# Substitutions in a minibinder against a pentapeptide repeat-containing protein

The target is a pentapeptide repeat-containing protein from Chloroflexota.

Target sequence: MGDAEGGILPSLQKIDLTKSAKYSIDDWHKSHPSERLNLSGKDLSGLDLSGWDFTRAIFDGSDLSQCKLVGTIFSEASLKRTNLTGAVMTQAILHRANCSDATIVDVKLDGANMYRCILKGADISGTTFKAAHVLKVMWPEISNSGDLRGRGVISPIIDL

Starting binder sequence: MSEDEEKKKLAFEEMQALDKEMLEIMKSFVSEDSDDEKEELELEDIYDEFVRELRSAYFGNDINIDEMKEIDKKYRKKFEEFKKR

Computed backbone of the complex, before any changes:
């Protein structure tokens, strides 16, 4: 219920990702153990968030374009309709992340763990998946599986 | 390349290798037609713990490749113990 309201959680919107953000997120999780960190609708473009733990966080509709997200943890996060254009997501963890309708254009997802990641409706134009772990990924509609091989997806590809 | 940059590069490569190997271990327990959803979730939770510890060791205060290898040993043991159940 609370996360469905989005904008009624002002304390989540007060986390300043430009300061000592990593410990701020740890403090937030400690104070709100049953709640999801809500960063929906935020302009976070261009930030270096490499290695941050955003497990179960909500980024719906946010702008993460041009971010450095090397090794960043998005396990069980909601990234619906998120703009990731031009992000570097090498070794990112998208395990069980929901990226439905996200803009994942010109993104480097090389070595990322995308096990059970949902990409339905996502735009993955120009994005590379070299050595990514893509078992049980729910892919967007694409016209042939050869396109994924050209982006570094080796095997297995489920339901193409 | 400075000593710190070289250390970070080697540790990043080690993190990549350990992550890849552990994911393959976890996947070896997951069947395509999984009929034990509780067991799958437990396996995935163990893997998520590994990932968090490994990332903390790499992105933490001081990079220590030996610590990352100890984390790897710890979680390989957890998967082996799970297999024996």
């Amino acid at each position: 219920m609370g996360d469905a309201e989005g904008g009624i959680l002002p304390s989540l919107q007060k986390i300043d990702l430009t300061k000592s953000a990593k410990y701020s997120i740890d403090d937030w999780h400690k104070s709100h153990p049953s709640e999801r960190l809500n960063l929906s609708g935020k302009d976070l473009s261009g930030l270096d968030l490499s290695g941050w733990d955003f497990t179960r966080a909500i980024f719906d509709g946010s702008d993460l374009s041009q971010c450095k997200l090397v090794g960043t943890i998005f396990s069980e996060a909601s990234l619906k309709r998120t703009n990731l254009t031009g992000a570097v997501m090498t070794q990112a963890i998208l395990h069980r992340a929901n990226c439905s309708d996200a803009t994942i254009v010109d993104v480097k997802l090389d070595g990322a763990n995308m096990y059970r990641c949902i990409l339905k409706g996502a735009d993955i134009s120009g994005t590379t998946f070299k050595a990514a772990h893509v078992l049980k990924v729910m892919w967007p509609e694409i016209s042939n599986s050869g396109d994924l091989r050209g982006r570094g997806v080796i095997s297995p590809i489920i339901d193409l | 390349m400075s000593e710190d940059e070289e250390k970070k590069k080697l540790a990043f490569e080690e993190m990549q290798a350990l992550d890849k190997e552990m994911l393959e271990i976890m996947k070896s327990f997951v069947s395509e037609d999984s009929d034990d959803e509780k067991e799958e979730l437990e396996l995935e939770d163990i893997y998520d713990e590994f990932v968090r510890e490994l990332r903390s060791a790499y992105f933490g205060n001081d990079i220590n490749i030996d610590e990352m290898k100890e984390i790897d040993k710890k979680y390989r043991k957890k998967f082996e113990e799970f297999k024996k159940r």

All structures and binding outcomes here are computed, not measured.

## Mutant 1: glutamine 16 to lysine

What does this substitution in the binder's first helix do?

Prediction: It is predicted to improve binding. Lysine rests against target Gln91 as glutamine did, while binder Arg52 loses its hydrogen bond to target Thr55, so the contacts do not explain the gain. This mutant becomes the parent, the design that further substitutions build on.

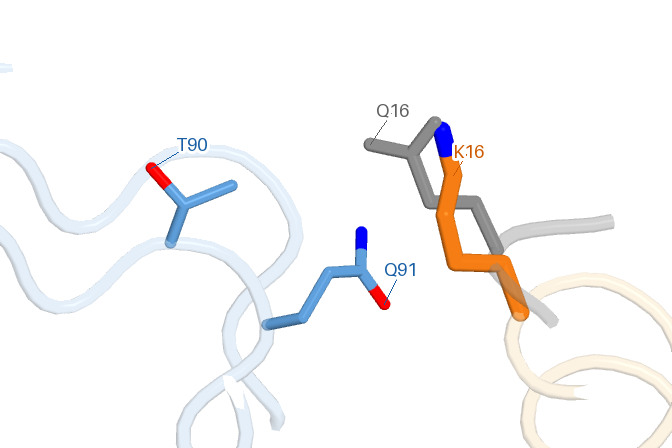
Binder glutamine 16 (gray) to lysine (orange), with target Thr90 and Gln91 (blue). Here and below, any dashes link polar atoms that lie close in one sampled model; the text counts only contacts that most of the models share.

## Mutant 2: leucine 23 to valine, glutamate 44 to methionine, phenylalanine 59 to valine

How do these substitutions across two helices fare?

Prediction: Together they are predicted to impair binding severely, leaving no reliable bound arrangement. In the parent, Leu23 touches target Asn113 and His133, Glu44 forms salt bridges with target Arg96 and Arg116, and Phe59 covers target Ser50, Gly51 and Gly71. Lost charge pairing or reduced packing could be responsible, but no substitution is isolated. The parent stays.

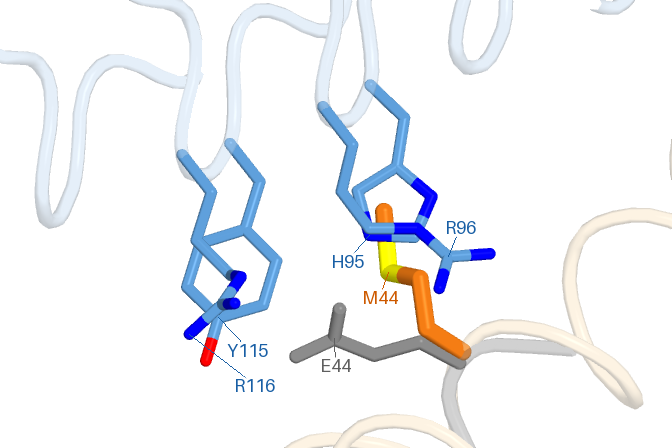
Glutamate 44 to methionine, overlaid on the parent's pose, with target His95, Arg96, Tyr115 and Arg116.

## Mutant 3: valine 51 to tyrosine

What follows from an aromatic ring here in the second helix?

Prediction: Tyrosine is predicted to impair binding greatly and is dropped. The parent's valine fits against target Ile73 and Ile93, whereas the mutant cannot be placed with confidence. The ring is probably too bulky.

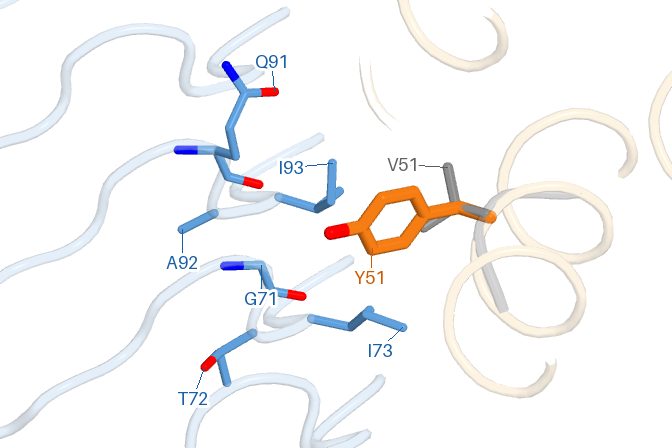
Valine 51 to tyrosine, overlaid on the parent's pose, with target Ile73 and Ile93.

## Mutant 4: arginine 55 to glutamate

What does reversing this second-helix charge do?

Prediction: The reversal is predicted to impair binding sharply, and no convincing complex emerges. Binder Arg55 lies against target Gly71, Ile73 and Ile93 and hydrogen-bonds to the backbone of Gly71 and Gln91. Glutamate is shorter and cannot donate such bonds, which may explain the loss. Arginine stays.

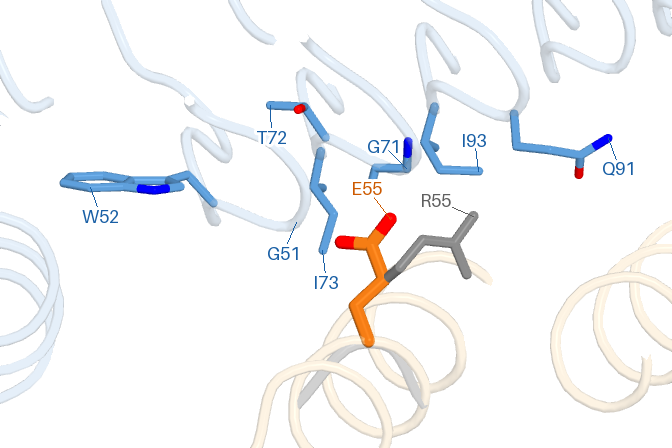
Arginine 55 to glutamate, overlaid on the parent's pose, with target Gly71, Ile73, Gln91 and Ile93.

## Mutant 5: glutamate 24 to lysine, arginine 52 to histidine, arginine 55 to methionine

How does this combination compare with the parent?

Prediction: It is predicted to impair binding heavily and is discarded, its placement uncertain. The parent's Glu24 has no stable target partner, but Arg52 pairs with target Asp53 and Arg55 bonds to the target backbone. The arginine substitutions are therefore the likelier causes.

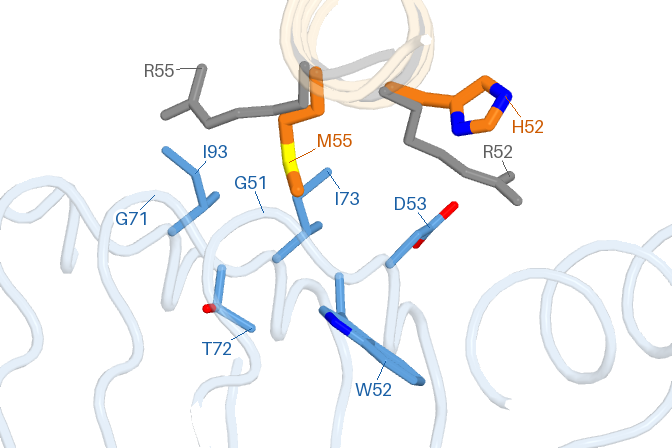
Arginine 55 to methionine and arginine 52 to histidine, overlaid on the parent's pose, with target Asp53, Gly71 and Ile73.

## Mutant 6: arginine 55 to methionine

What does this substitution do alone?

Prediction: By itself, methionine is predicted to impair binding severely, again without a dependable complex. It could therefore account for mutant 5, although it does not clear the other two substitutions. A nonpolar chain apparently cannot replace arginine's polar tip, and the parent stands.

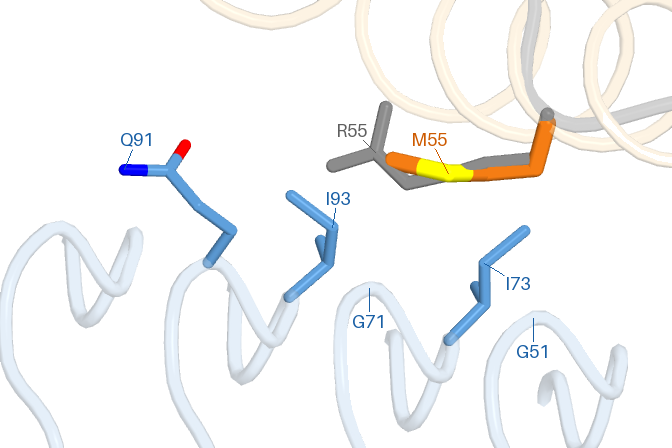
Arginine 55 to methionine, overlaid on the parent's pose, with target Gly71, Ile73, Gln91 and Ile93.

## Mutant 7: glutamate 24 to isoleucine

What happens when this first-helix position turns hydrophobic?

Prediction: Binding is predicted to stay about the same. Neither side chain holds a lasting contact with the target, which probably explains the tolerance. Glutamate is retained.

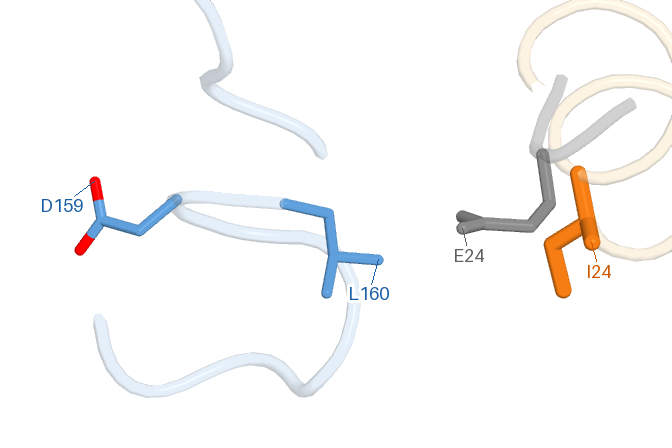
Glutamate 24 to isoleucine, with target Asp159 and Leu160.

## Mutant 8: arginine 55 to lysine

How does exchanging one basic residue for another turn out?

Prediction: Lysine is predicted to impair binding greatly, with no trustworthy pose, and is rejected. Positive charge alone seems insufficient. Arginine's longer reach and broad guanidinium group may be what lets it bond to the target backbone at both Gly71 and Gln91.

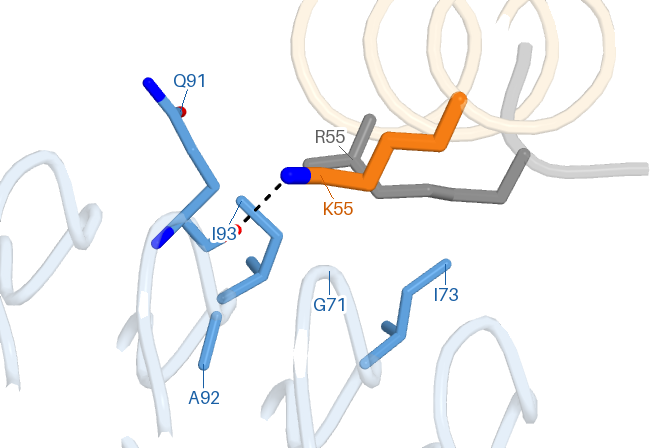
Arginine 55 to lysine, with target Gly71, Ile73, Gln91 and Ile93.

## Mutant 9: methionine 26 to leucine

What does a branched side chain do here in the first helix?

Prediction: It is predicted to impair binding. Methionine packs against target Tyr115, while leucine only grazes the ring, probably because it is shorter and less flexible. The parent keeps Met26.

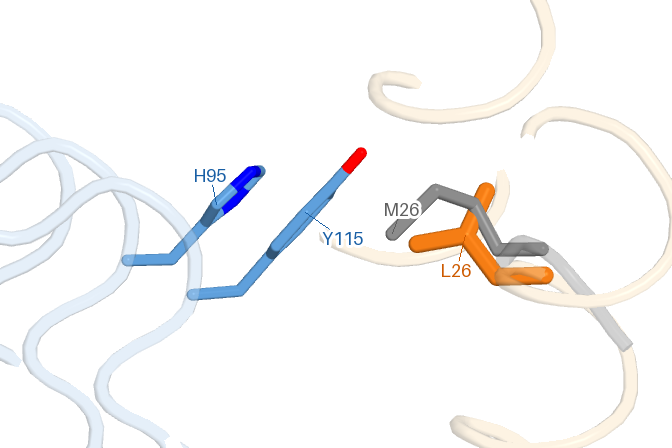
Methionine 26 to leucine, with target His95 and Tyr115.

## Mutant 10: aspartate 45 to lysine

What results when this second-helix acid becomes a base?

Prediction: Predicted binding hardly changes. Aspartate forms a salt bridge with target Arg96 but sits near the like-charged target Glu76; lysine engages neither. Binder Glu44 also loses packing against target Arg116, and binder Asp48 its bridge to Arg96. Relieved repulsion may offset the lost attraction. Asp45 remains.

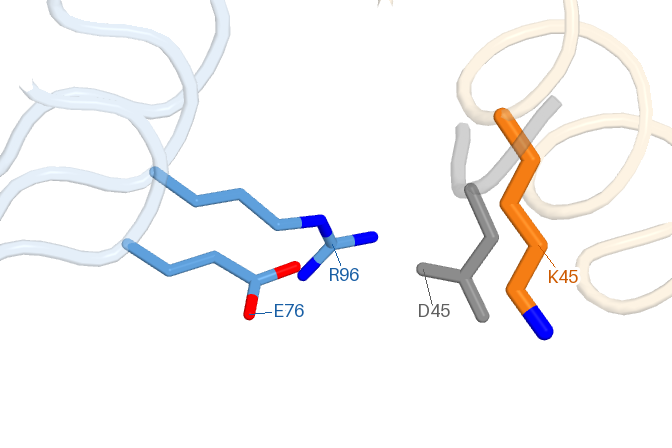
Aspartate 45 to lysine, with target Glu76 and Arg96.

## Mutant 11: lysine 20 to leucine

How does removing this first-helix charge affect binding?

Prediction: Little change is predicted. Both side chains merely brush target His133, suggesting a peripheral position. The parent is kept.

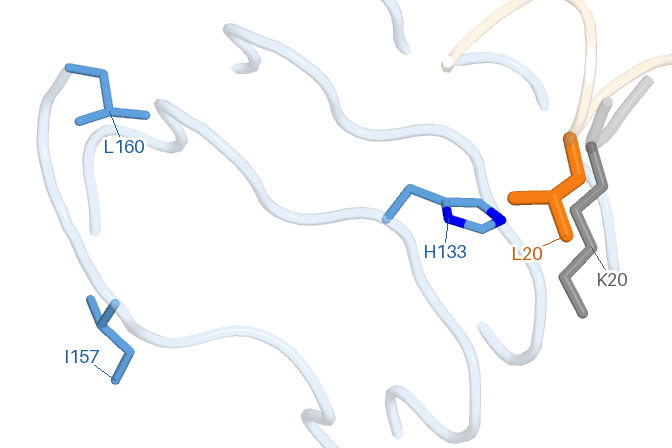
Lysine 20 to leucine, with target His133, Ile157 and Leu160.

## Mutant 12: phenylalanine 12 to tyrosine

What does adding a hydroxyl to this first-helix ring do?

Prediction: It is predicted to leave binding much as it was. Either ring lies against target Val70 and Gln91, and the hydroxyl gains no new partner. Phe12 stays.

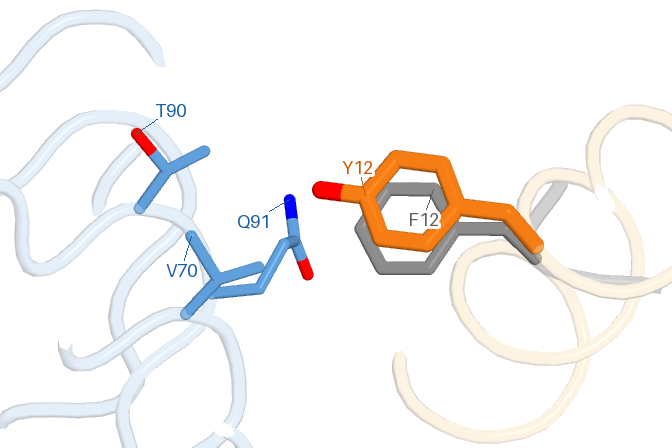
Phenylalanine 12 to tyrosine, with target Val70, Thr90 and Gln91.

## Mutant 13: lysine 20 to tryptophan

How does a large aromatic residue fare here?

Prediction: Modelled binding is essentially unchanged. Tryptophan makes fuller contact with target His133 than lysine does, showing that added contact need not bring a gain. It is not carried forward.

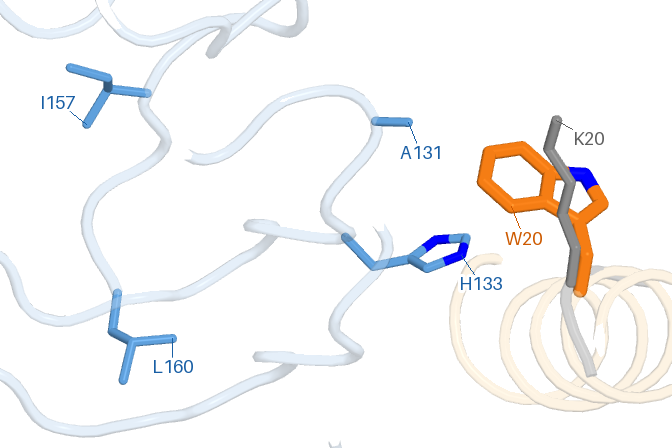
Lysine 20 to tryptophan, with target Ala131, His133, Ile157 and Leu160.

## Mutant 14: arginine 55 to aspartate

What does a short acidic side chain do here?

Prediction: Aspartate is predicted to impair binding drastically, and the binder finds no settled position. Like the other replacements, it lacks the guanidinium group that appears to anchor Arg55 to the target backbone. The parent stands.

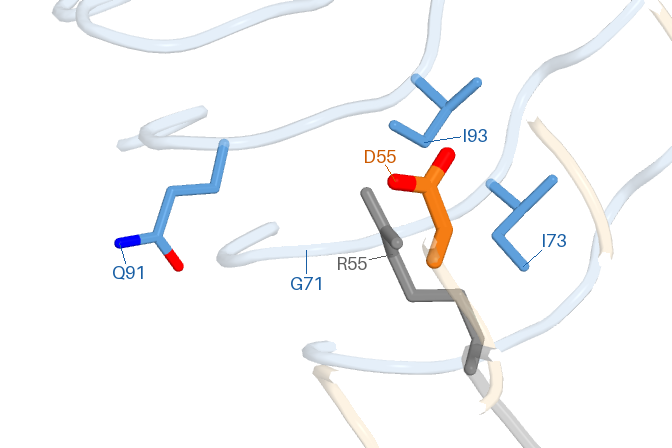
Arginine 55 to aspartate, with target Gly71, Ile73, Gln91 and Ile93.

## Mutant 15: serine 31 to glutamate

What follows from adding this acid to the first helix?

Prediction: Glutamate is predicted to improve binding. Neither residue touches the target consistently, so the contacts offer no explanation. Glu31 joins Lys16 in the new parent.

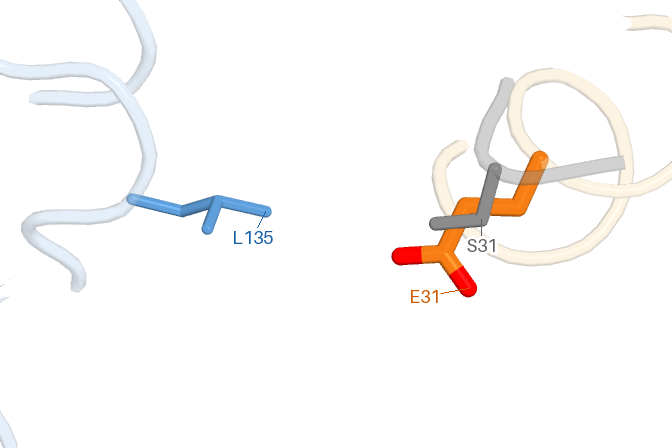
Serine 31 to glutamate, with target Leu135.

## Mutant 16: leucine 23 to asparagine, tyrosine 47 to methionine, valine 51 to asparagine

What do these substitutions across two helices do together?

Prediction: They are predicted to improve binding greatly, and all are kept. Binder Asn23 preserves leucine's contact with target His133 and hydrogen-bonds to target Asn113, as binder Tyr47 formerly did. Met47 instead packs against target His95, while Asn51 retains valine's contact with target Ile93 but not Ile73.

Elsewhere, binder Met15 and Asp19 gain contacts with target Gln91, and binder Val30 with target Leu135. Binder Asp45 disengages from target Glu76 and Arg96, and binder Glu44 stops packing against target Arg116 but keeps the salt bridge. The first helix may sit more snugly, though no single substitution can take the credit.

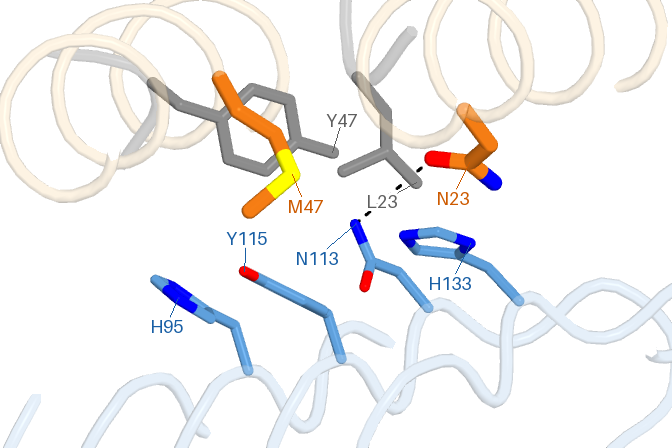
Leucine 23 to asparagine and tyrosine 47 to methionine, with target His95, Asn113, Tyr115 and His133.

## What this target wants from a binder

Mutant 16 is the best design overall and is predicted to bind far better than the start. It carries Lys16, Asn23, Glu31, Met47 and Asn51.

Final sequence: MSEDEEKKKLAFEEMKALDKEMNEIMKSFVEEDSDDEKEELELEDIMDEFNRELRSAYFGNDINIDEMKEIDKKYRKKFEEFKKR

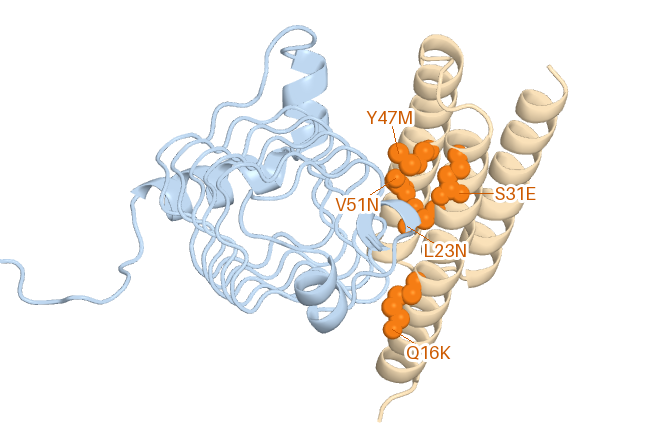
The final complex, with the target pale blue, the binder pale orange and the substituted side chains as orange spheres.

The predictions most clearly favor arginine at binder position 55, lying across target Gly71, Ile73 and Ile93 and bonding to the Gln91 backbone. They also favor methionine at 26 against target Tyr115, and Asn23, Met47 and Asn51 as a set. Lys16 and Glu31 help for reasons the contacts leave open.

The modelled interface also uses binder Glu40 and Glu44 against the target's basic patch of Arg96, Arg116 and Lys136, binder Arg52 against target Asp53, and binder Phe59 over target Gly51 and Gly71, although none was tested alone. Position 12 accepts phenylalanine or tyrosine, and positions 20, 24 and 45 tolerate the substitutions tried.

The predictions argue against leucine at 26, bulky tyrosine at 51, and replacing Arg55, even with lysine.